Client: The target is profilin from Euechinoidea.

Target sequence: MMDQSRYWEDFVNEKLVQGGAVTGICLVSHQGVCLYSMGLLKDFEKTCDVKQILHLFNDSRKQKTSLLSVYVTGQGSLSFQVHQQTNCSLIATSAGSHIGLLMGNLPHGILACTYTHREPEIGRAKKQFEEVCRLLRS

Starting minibinder sequence: MSLLEEALKLLKGLEKGELRFDEPEGRIEYREELEEVKEKGDEEIKKKVAEYFFKNKKNYSSSIIATFLFYFLA

Here is the predicted structure of the unmutated complex.
């Protein structure tokens, strides 16, 4: 069986890790298979219910999620307050920890990403995340 | 032509600009041919295609690389 994680790692390092704003990444398929993970989200798949996350995106107009519990490597489960939620994206922050969370629903999976929640990292992380989502959606 | 030869021809065409990835038809053709190789290829064929692709990675745009990762490897 071919180990494909190194191919994902090069792409992810170039597009998301470069610049230092992004602190954790997980790309998981809609079936719950981890395609890549690192940093603060390397354990995300183990504690995440992908089906529930997909429901958040699919029902975004009908229900609003104010809090999302996410396991952060080294810190345990943290509560993230959701600031924006659409059918394809979510932006949230953890009080007191200066950790931001971005999630995108893509055709074949979910991309989740943590970043340092202060300027200039906020702008860098959002820009990088949007570009990667655009590439993976094309 | 064998499935492996077809896949490598596709990738060489991308390197030469023969497949217009900036056009919707080119992107659709690329995805469809990748999906065919993924569906019909055994593990050895898929490994050889991936090895060729990433040996020549610098010749491909980020969009081409992202599509390969998500439609062929995922």

Consultant: Every structure and binding outcome we discuss is a computational prediction, not a measurement.

Client: The starting binder is our first template, the design each step builds on and is compared with. What is the net effect of giving it K47H, A50G and A74V?

Consultant: A net loss in predicted binding. In the template, K47 and A50 of helix 3 lie against target M2, A50 also meets target Y7, and the terminal A74 touches target L35. The variant cannot be placed reliably on the target, and no single mutation can take the blame. The template stays.

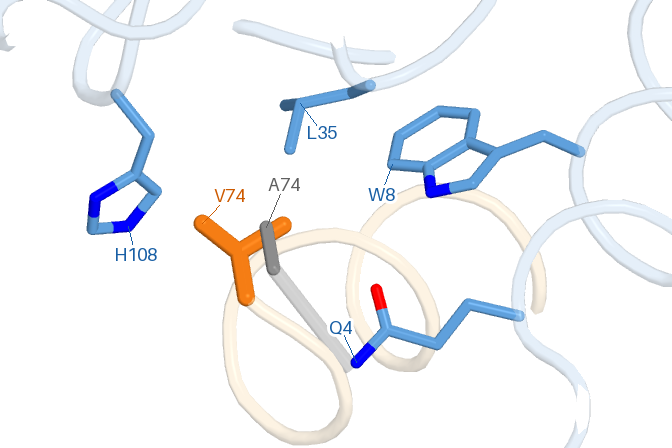
A74V beside target Q4, W8, L35 and H108, with the old side chain gray, the new one orange and target residues blue. Dashes in these pictures mark polar contacts in a single prediction; only those that persist from model to model count as bonds in the text.

Client: In what direction, if any, would F54L move binding?

Consultant: Downward, in the prediction, so F54 stays. Its ring, on helix 3, rests against target Y7, and with leucine no convincing complex emerges. A smaller, nonaromatic side chain may cover that tyrosine less well.

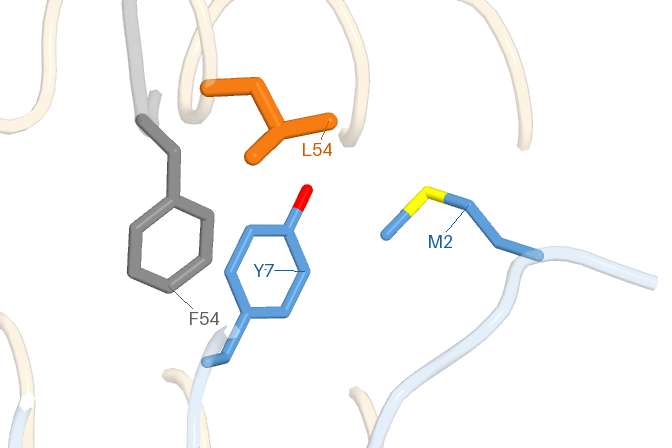
F54L with target M2 and Y7.

Client: In your opinion, does I65L push affinity up or down?

Consultant: Down, as modelled, so we keep I65. This helix 4 residue only grazes target F11, yet the leucine variant has no dependable binding position. So slight a contact does not explain the loss.

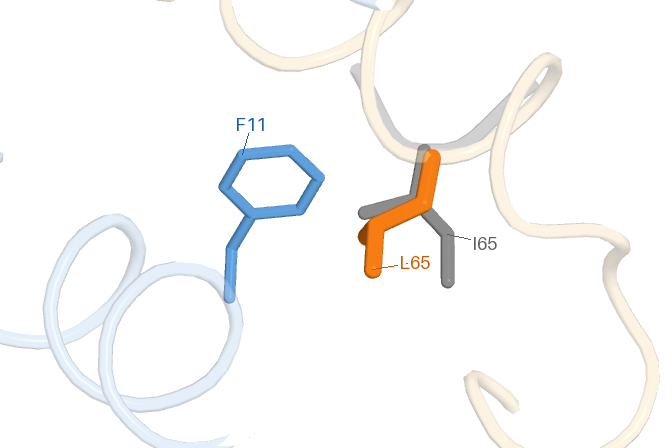
I65L beside target F11.

Client: Do S62V, S63I and L73N leave affinity intact?

Consultant: No, predicted affinity drops, and the template stands. On helix 4, S62 and S63 hydrogen-bond to target K15 and S138 respectively, while L73 lies against target Q4 and Y7. The mutations remove both hydroxyls and make a hydrophobic position polar. Any of that could matter, but the variant's placement is too uncertain to tell.

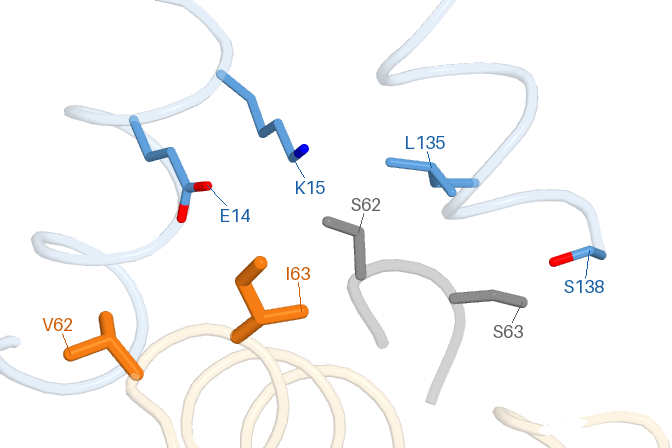
S62V and S63I, overlaid on the template's pose, with target E14, K15, L135 and S138.

Client: For my report, what is the expected effect of L73Y?

Consultant: It is expected to diminish binding, so L73 remains. The leucine sits against target Q4 and Y7, with its backbone hydrogen-bonded to Q4. Tyrosine may be too bulky there, although there is no trustworthy model of the new complex to confirm it.

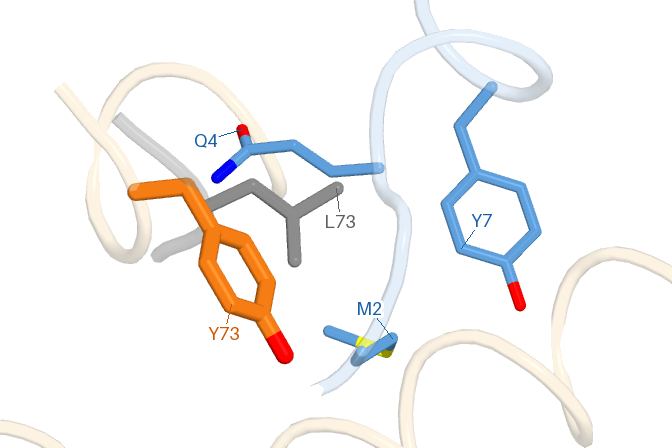
L73Y, overlaid on the template's pose, with target M2, Q4 and Y7.

Client: What is the net effect of altering the template with S63E?

Consultant: A net gain in predicted binding. Serine's hydrogen bond to target S138 gives way to a salt bridge with target R134 and packing against L135. Glutamate seems long enough to reach the positive charge while laying its carbon stem against the leucine. E63 joins the template.

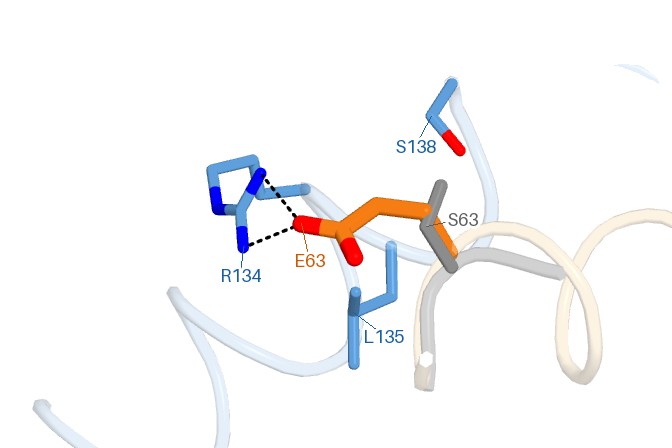
S63E with target R134, L135 and S138.

Client: Which way, if any, would R31Y, F54Y and L69H move binding?

Consultant: Sharply downward, by prediction, and none is kept. In the template, R31 on helix 2 hydrogen-bonds to the backbone of target S138, F54 meets target Y7, and L69 nestles among target Y7, W8 and F11. A polar histidine may suit that aromatic patch poorly, but the variant has no reliable docking and the mutations cannot be separated.

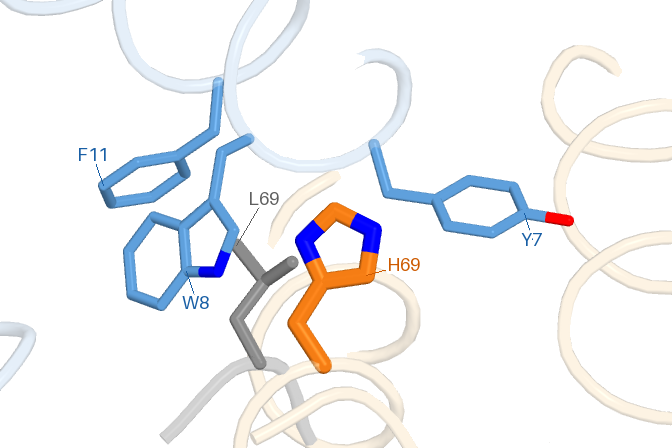
L69H, overlaid on the template's pose, with target Y7, W8 and F11.

Client: Do you think S62D, F70M and A74W push affinity up or down?

Consultant: Up, by a large predicted margin. Where A74 met only target L35, W74 spreads across a pocket formed by target W8, L27, V28, S29, L35, H108 and G109. M70 keeps the phenylalanine's contacts with target W8, H108 and L136, giving up L27 and L106 and adding P107. D62 turns a hydrogen bond with target K15 into a salt bridge, though it sits near the like-charged target E14. Binder K57 also switches its salt bridge from target D10 to E14.

Filling the pocket is a plausible reason, perhaps with flexible methionine making room, but the credit belongs to the set. All three enter the template.

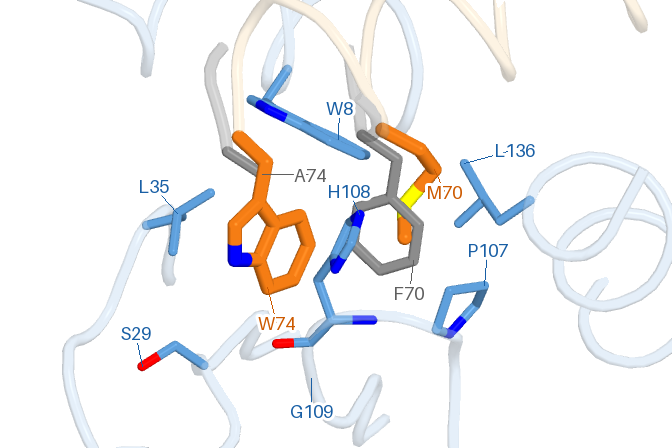
F70M and A74W with target W8, S29, L35, P107, H108, G109 and L136.

Client: Does L73P leave affinity intact?

Consultant: No, modelled affinity drops steeply, and we keep leucine. L73 touches target M2 and Y7 and makes a backbone hydrogen bond to Q4, whereas proline holds no lasting contact. Lacking an amide hydrogen, proline may distort the end of helix 4. The salt bridge from binder K57 to target E14 disappears too.

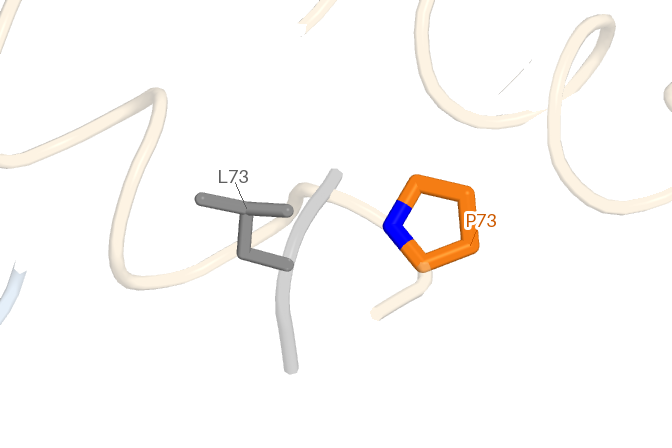
L73P, with the template overlaid on the variant's pose and no target residue near enough to draw.

Client: Briefly, what is the expected effect of L69V?

Consultant: It is expected to diminish binding greatly. Valine still touches target W8 and F11 but no longer reaches Y7, and binder M70 loses target W8. The shorter side chain apparently cannot span the aromatic patch, and its branching near the backbone is also less suited to a helix. L69 stays.

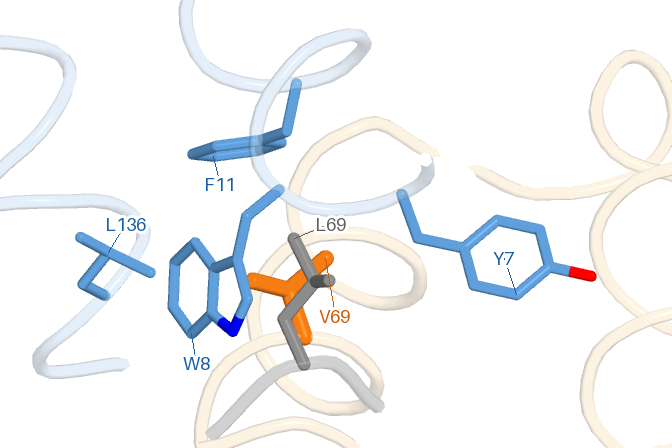
L69V with target Y7, W8, F11 and L136.

Client: What is the net effect of R31K with A66G?

Consultant: A net gain in computed binding, so both go into the template. K31 keeps arginine's hydrogen bond to the backbone of target S138. A66, in helix 4, lay against target F11, L135 and L136, while glycine merely brushes the leucines. Elsewhere, binder F21 gains target S138, binder E35 hydrogen-bonds to target H108, and binder D62 is no longer close to target E14. Losing a methyl group may let the binder settle differently, but neither mutation is tested alone.

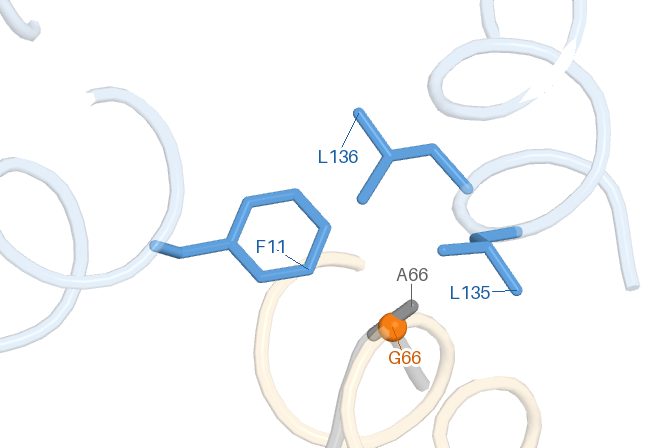
A66G with target F11, L135 and L136.

Client: In what direction, if any, would E63D, Y71E and L73I move binding?

Consultant: Downward, the prediction says, so the template is unchanged. The shorter D63 loses the salt bridge to target R134, which fits the idea that reach matters there. Y71, on helix 4, lies against target P107 and H108, whereas E71 hardly meets H108. I73 retains target M2 and Y7. The first two mutations look more suspect, though their shares are unknown.

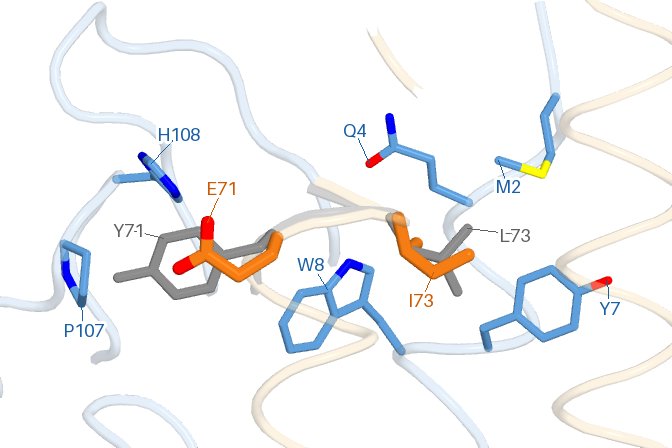
L73I and Y71E with target M2, Q4, Y7, W8, P107 and H108.

Client: What is your view on D62H with W74Y: affinity up or down?

Consultant: Far down, as predicted, and neither is kept. D62 pairs with target K15, and W74 fills its pocket while hydrogen-bonding to the backbone of target H108. Histidine lacks the negative charge and tyrosine has a smaller ring system, so both sites may suffer. That remains an inference, since no credible bound arrangement emerges.

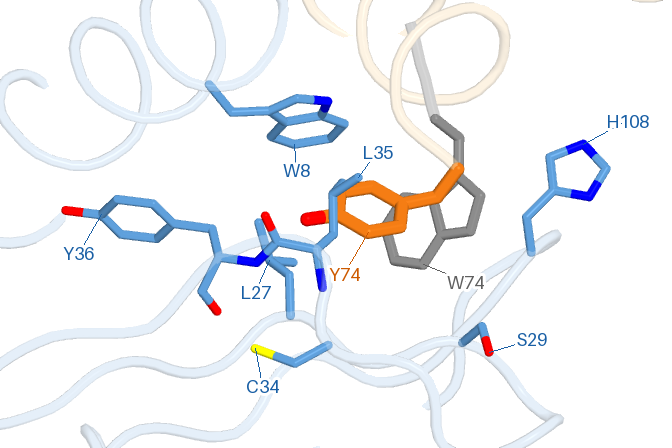
W74Y, overlaid on the template's pose, with target W8, L27, S29, C34, L35, Y36 and H108.

Client: Does affinity stay intact with K57E and Y71S?

Consultant: No, predicted affinity falls heavily. On helix 3, K57E replaces a salt bridge to target E14 with a pair of nearby negative charges. S71 loses the tyrosine's hold on target P107 and H108. Repulsion and lost packing could both contribute, and the template stays.

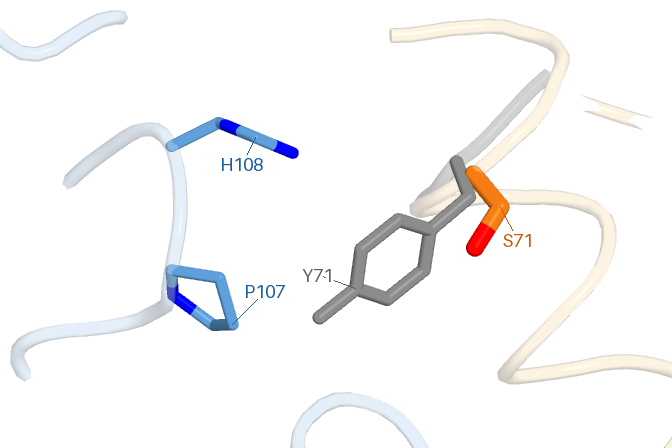
Y71S with target P107 and H108.

Client: I need a short answer on R27K, K31R and W74A: what is the expected effect?

Consultant: They are expected to diminish binding, so none carries forward. Alanine only skims the pocket that W74 fills. K27, on helix 2, loses arginine's faint touch on target S138, while R31 hydrogen-bonds to the backbone of target R137 as well as S138. The emptied pocket is the likeliest cause, though this step does not isolate it.

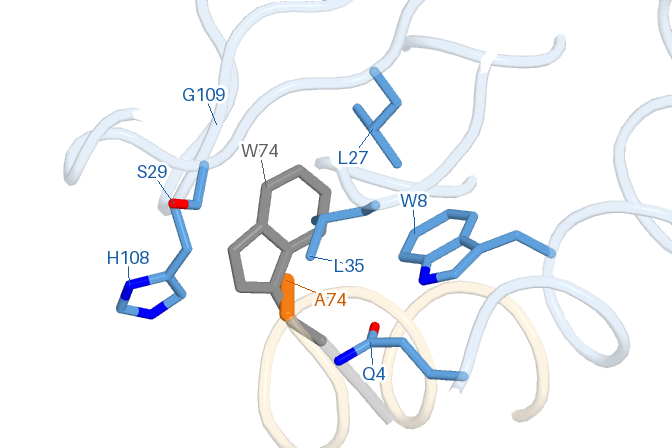
W74A with target Q4, W8, L27, S29, L35, H108 and G109.

Client: What is the net effect when the template takes E43R and L73T?

Consultant: A net loss in modelled binding, and we keep neither. E43, on helix 3, just grazes target M2, and arginine finds no steady partner. T73 touches target Q4 and hydrogen-bonds to W8, but gives up leucine's packing against target M2 and Y7. Binder W74 also loses its hydrogen bond to target H108. A small polar residue may be a poor substitute for that hydrophobic cover, although E43R could contribute.

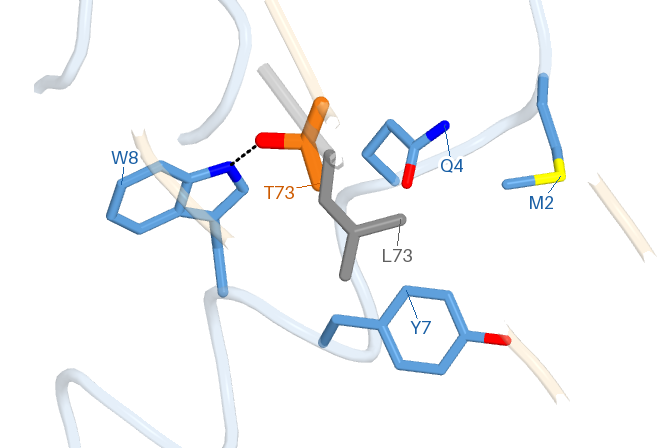
L73T with target M2, Q4, Y7 and W8.

Client: Which way, if any, would E51Y, F54Y and T67E move binding?

Consultant: Steeply downward in the prediction, leaving the template as it is. On helix 3, F54 rests against target Y7 and E51 brushes it; on helix 4, T67 lightly touches target L135 and S138. The variant's position on the target is unresolved, so contacts cannot explain the loss. Both sets containing F54Y fare badly, but it is never tried alone.

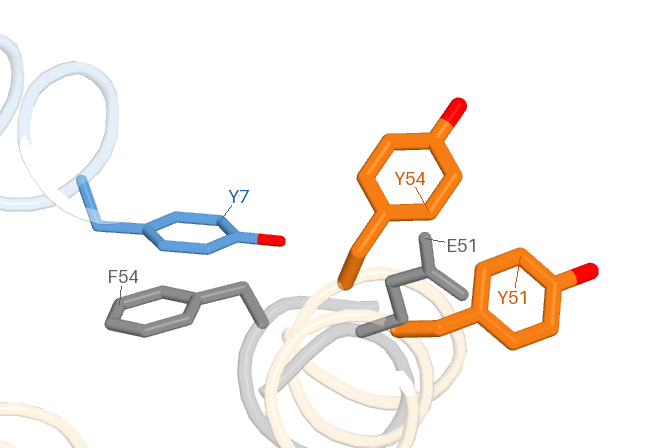
F54Y and E51Y, overlaid on the template's pose, with target Y7.

Client: Would you say L69M pushes affinity up or down?

Consultant: Neither direction, it seems from the prediction. Methionine reaches target Y7, W8 and F11 just as leucine does, which suggests that a sufficiently long hydrophobic chain is what counts. Binder D62 comes near the like-charged target E131, with no evident net cost. The template keeps L69.

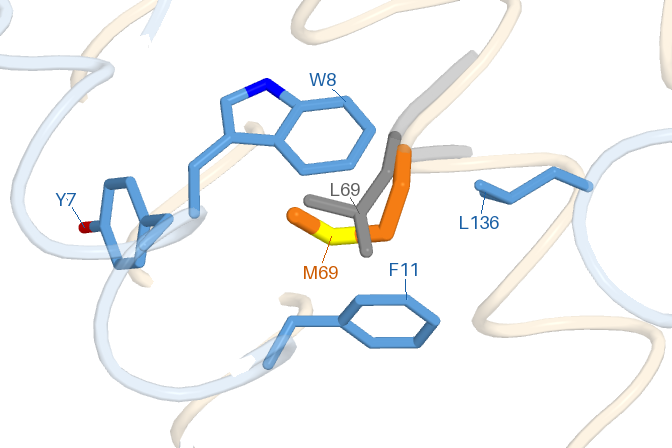
L69M with target Y7, W8, F11 and L136.

Client: Which design is best overall?

Consultant: The template carrying R31K, S62D, S63E, A66G, F70M and A74W. It is predicted to bind far better than the starting design, and its interface is modelled with confidence.

Final sequence: MSLLEEALKLLKGLEKGELRFDEPEGRIEYKEELEEVKEKGDEEIKKKVAEYFFKNKKNYSDEIIGTFLMYFLW

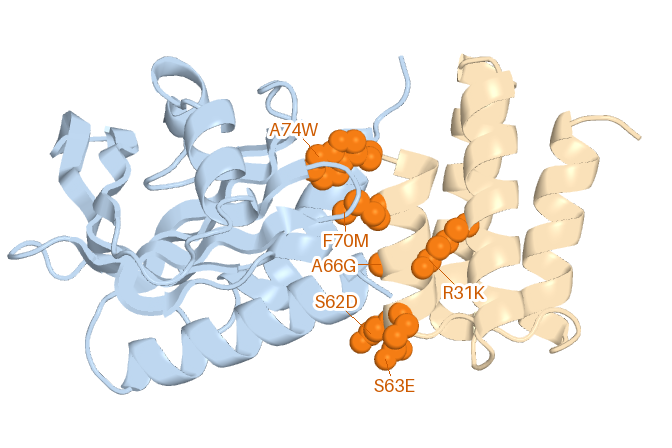
The whole final complex, with the target pale blue, the binder pale orange and side chains that differ from the start as orange spheres.

Client: What does this target want from a binder?

Consultant: The predictions favor a hydrophobic core along helix 4 and the binder's end. That means tryptophan at 74 for the pocket around target L27, L35 and H108, leucine or methionine at 69 to span target Y7, W8 and F11, and leucine at 73 against target M2 and Y7. Binder F54 and I65 both do better than leucine. The best design also has M70 and Y71 against target P107 and H108, and glycine at 66 with lysine at 31, though these are judged only in combinations.

Around that core, they favor complementary charges: glutamate at 63 for target R134 and, on evidence from combined mutations, aspartate at 62 for target K15 and lysine at 57 for target E14.

They argue against valine at 69 and proline or tyrosine at 73. With less certainty, since other mutations come alongside, they also discourage shrinking 63, 71 or 74, putting polar residues at 69 or 73, and placing a negative charge at 57.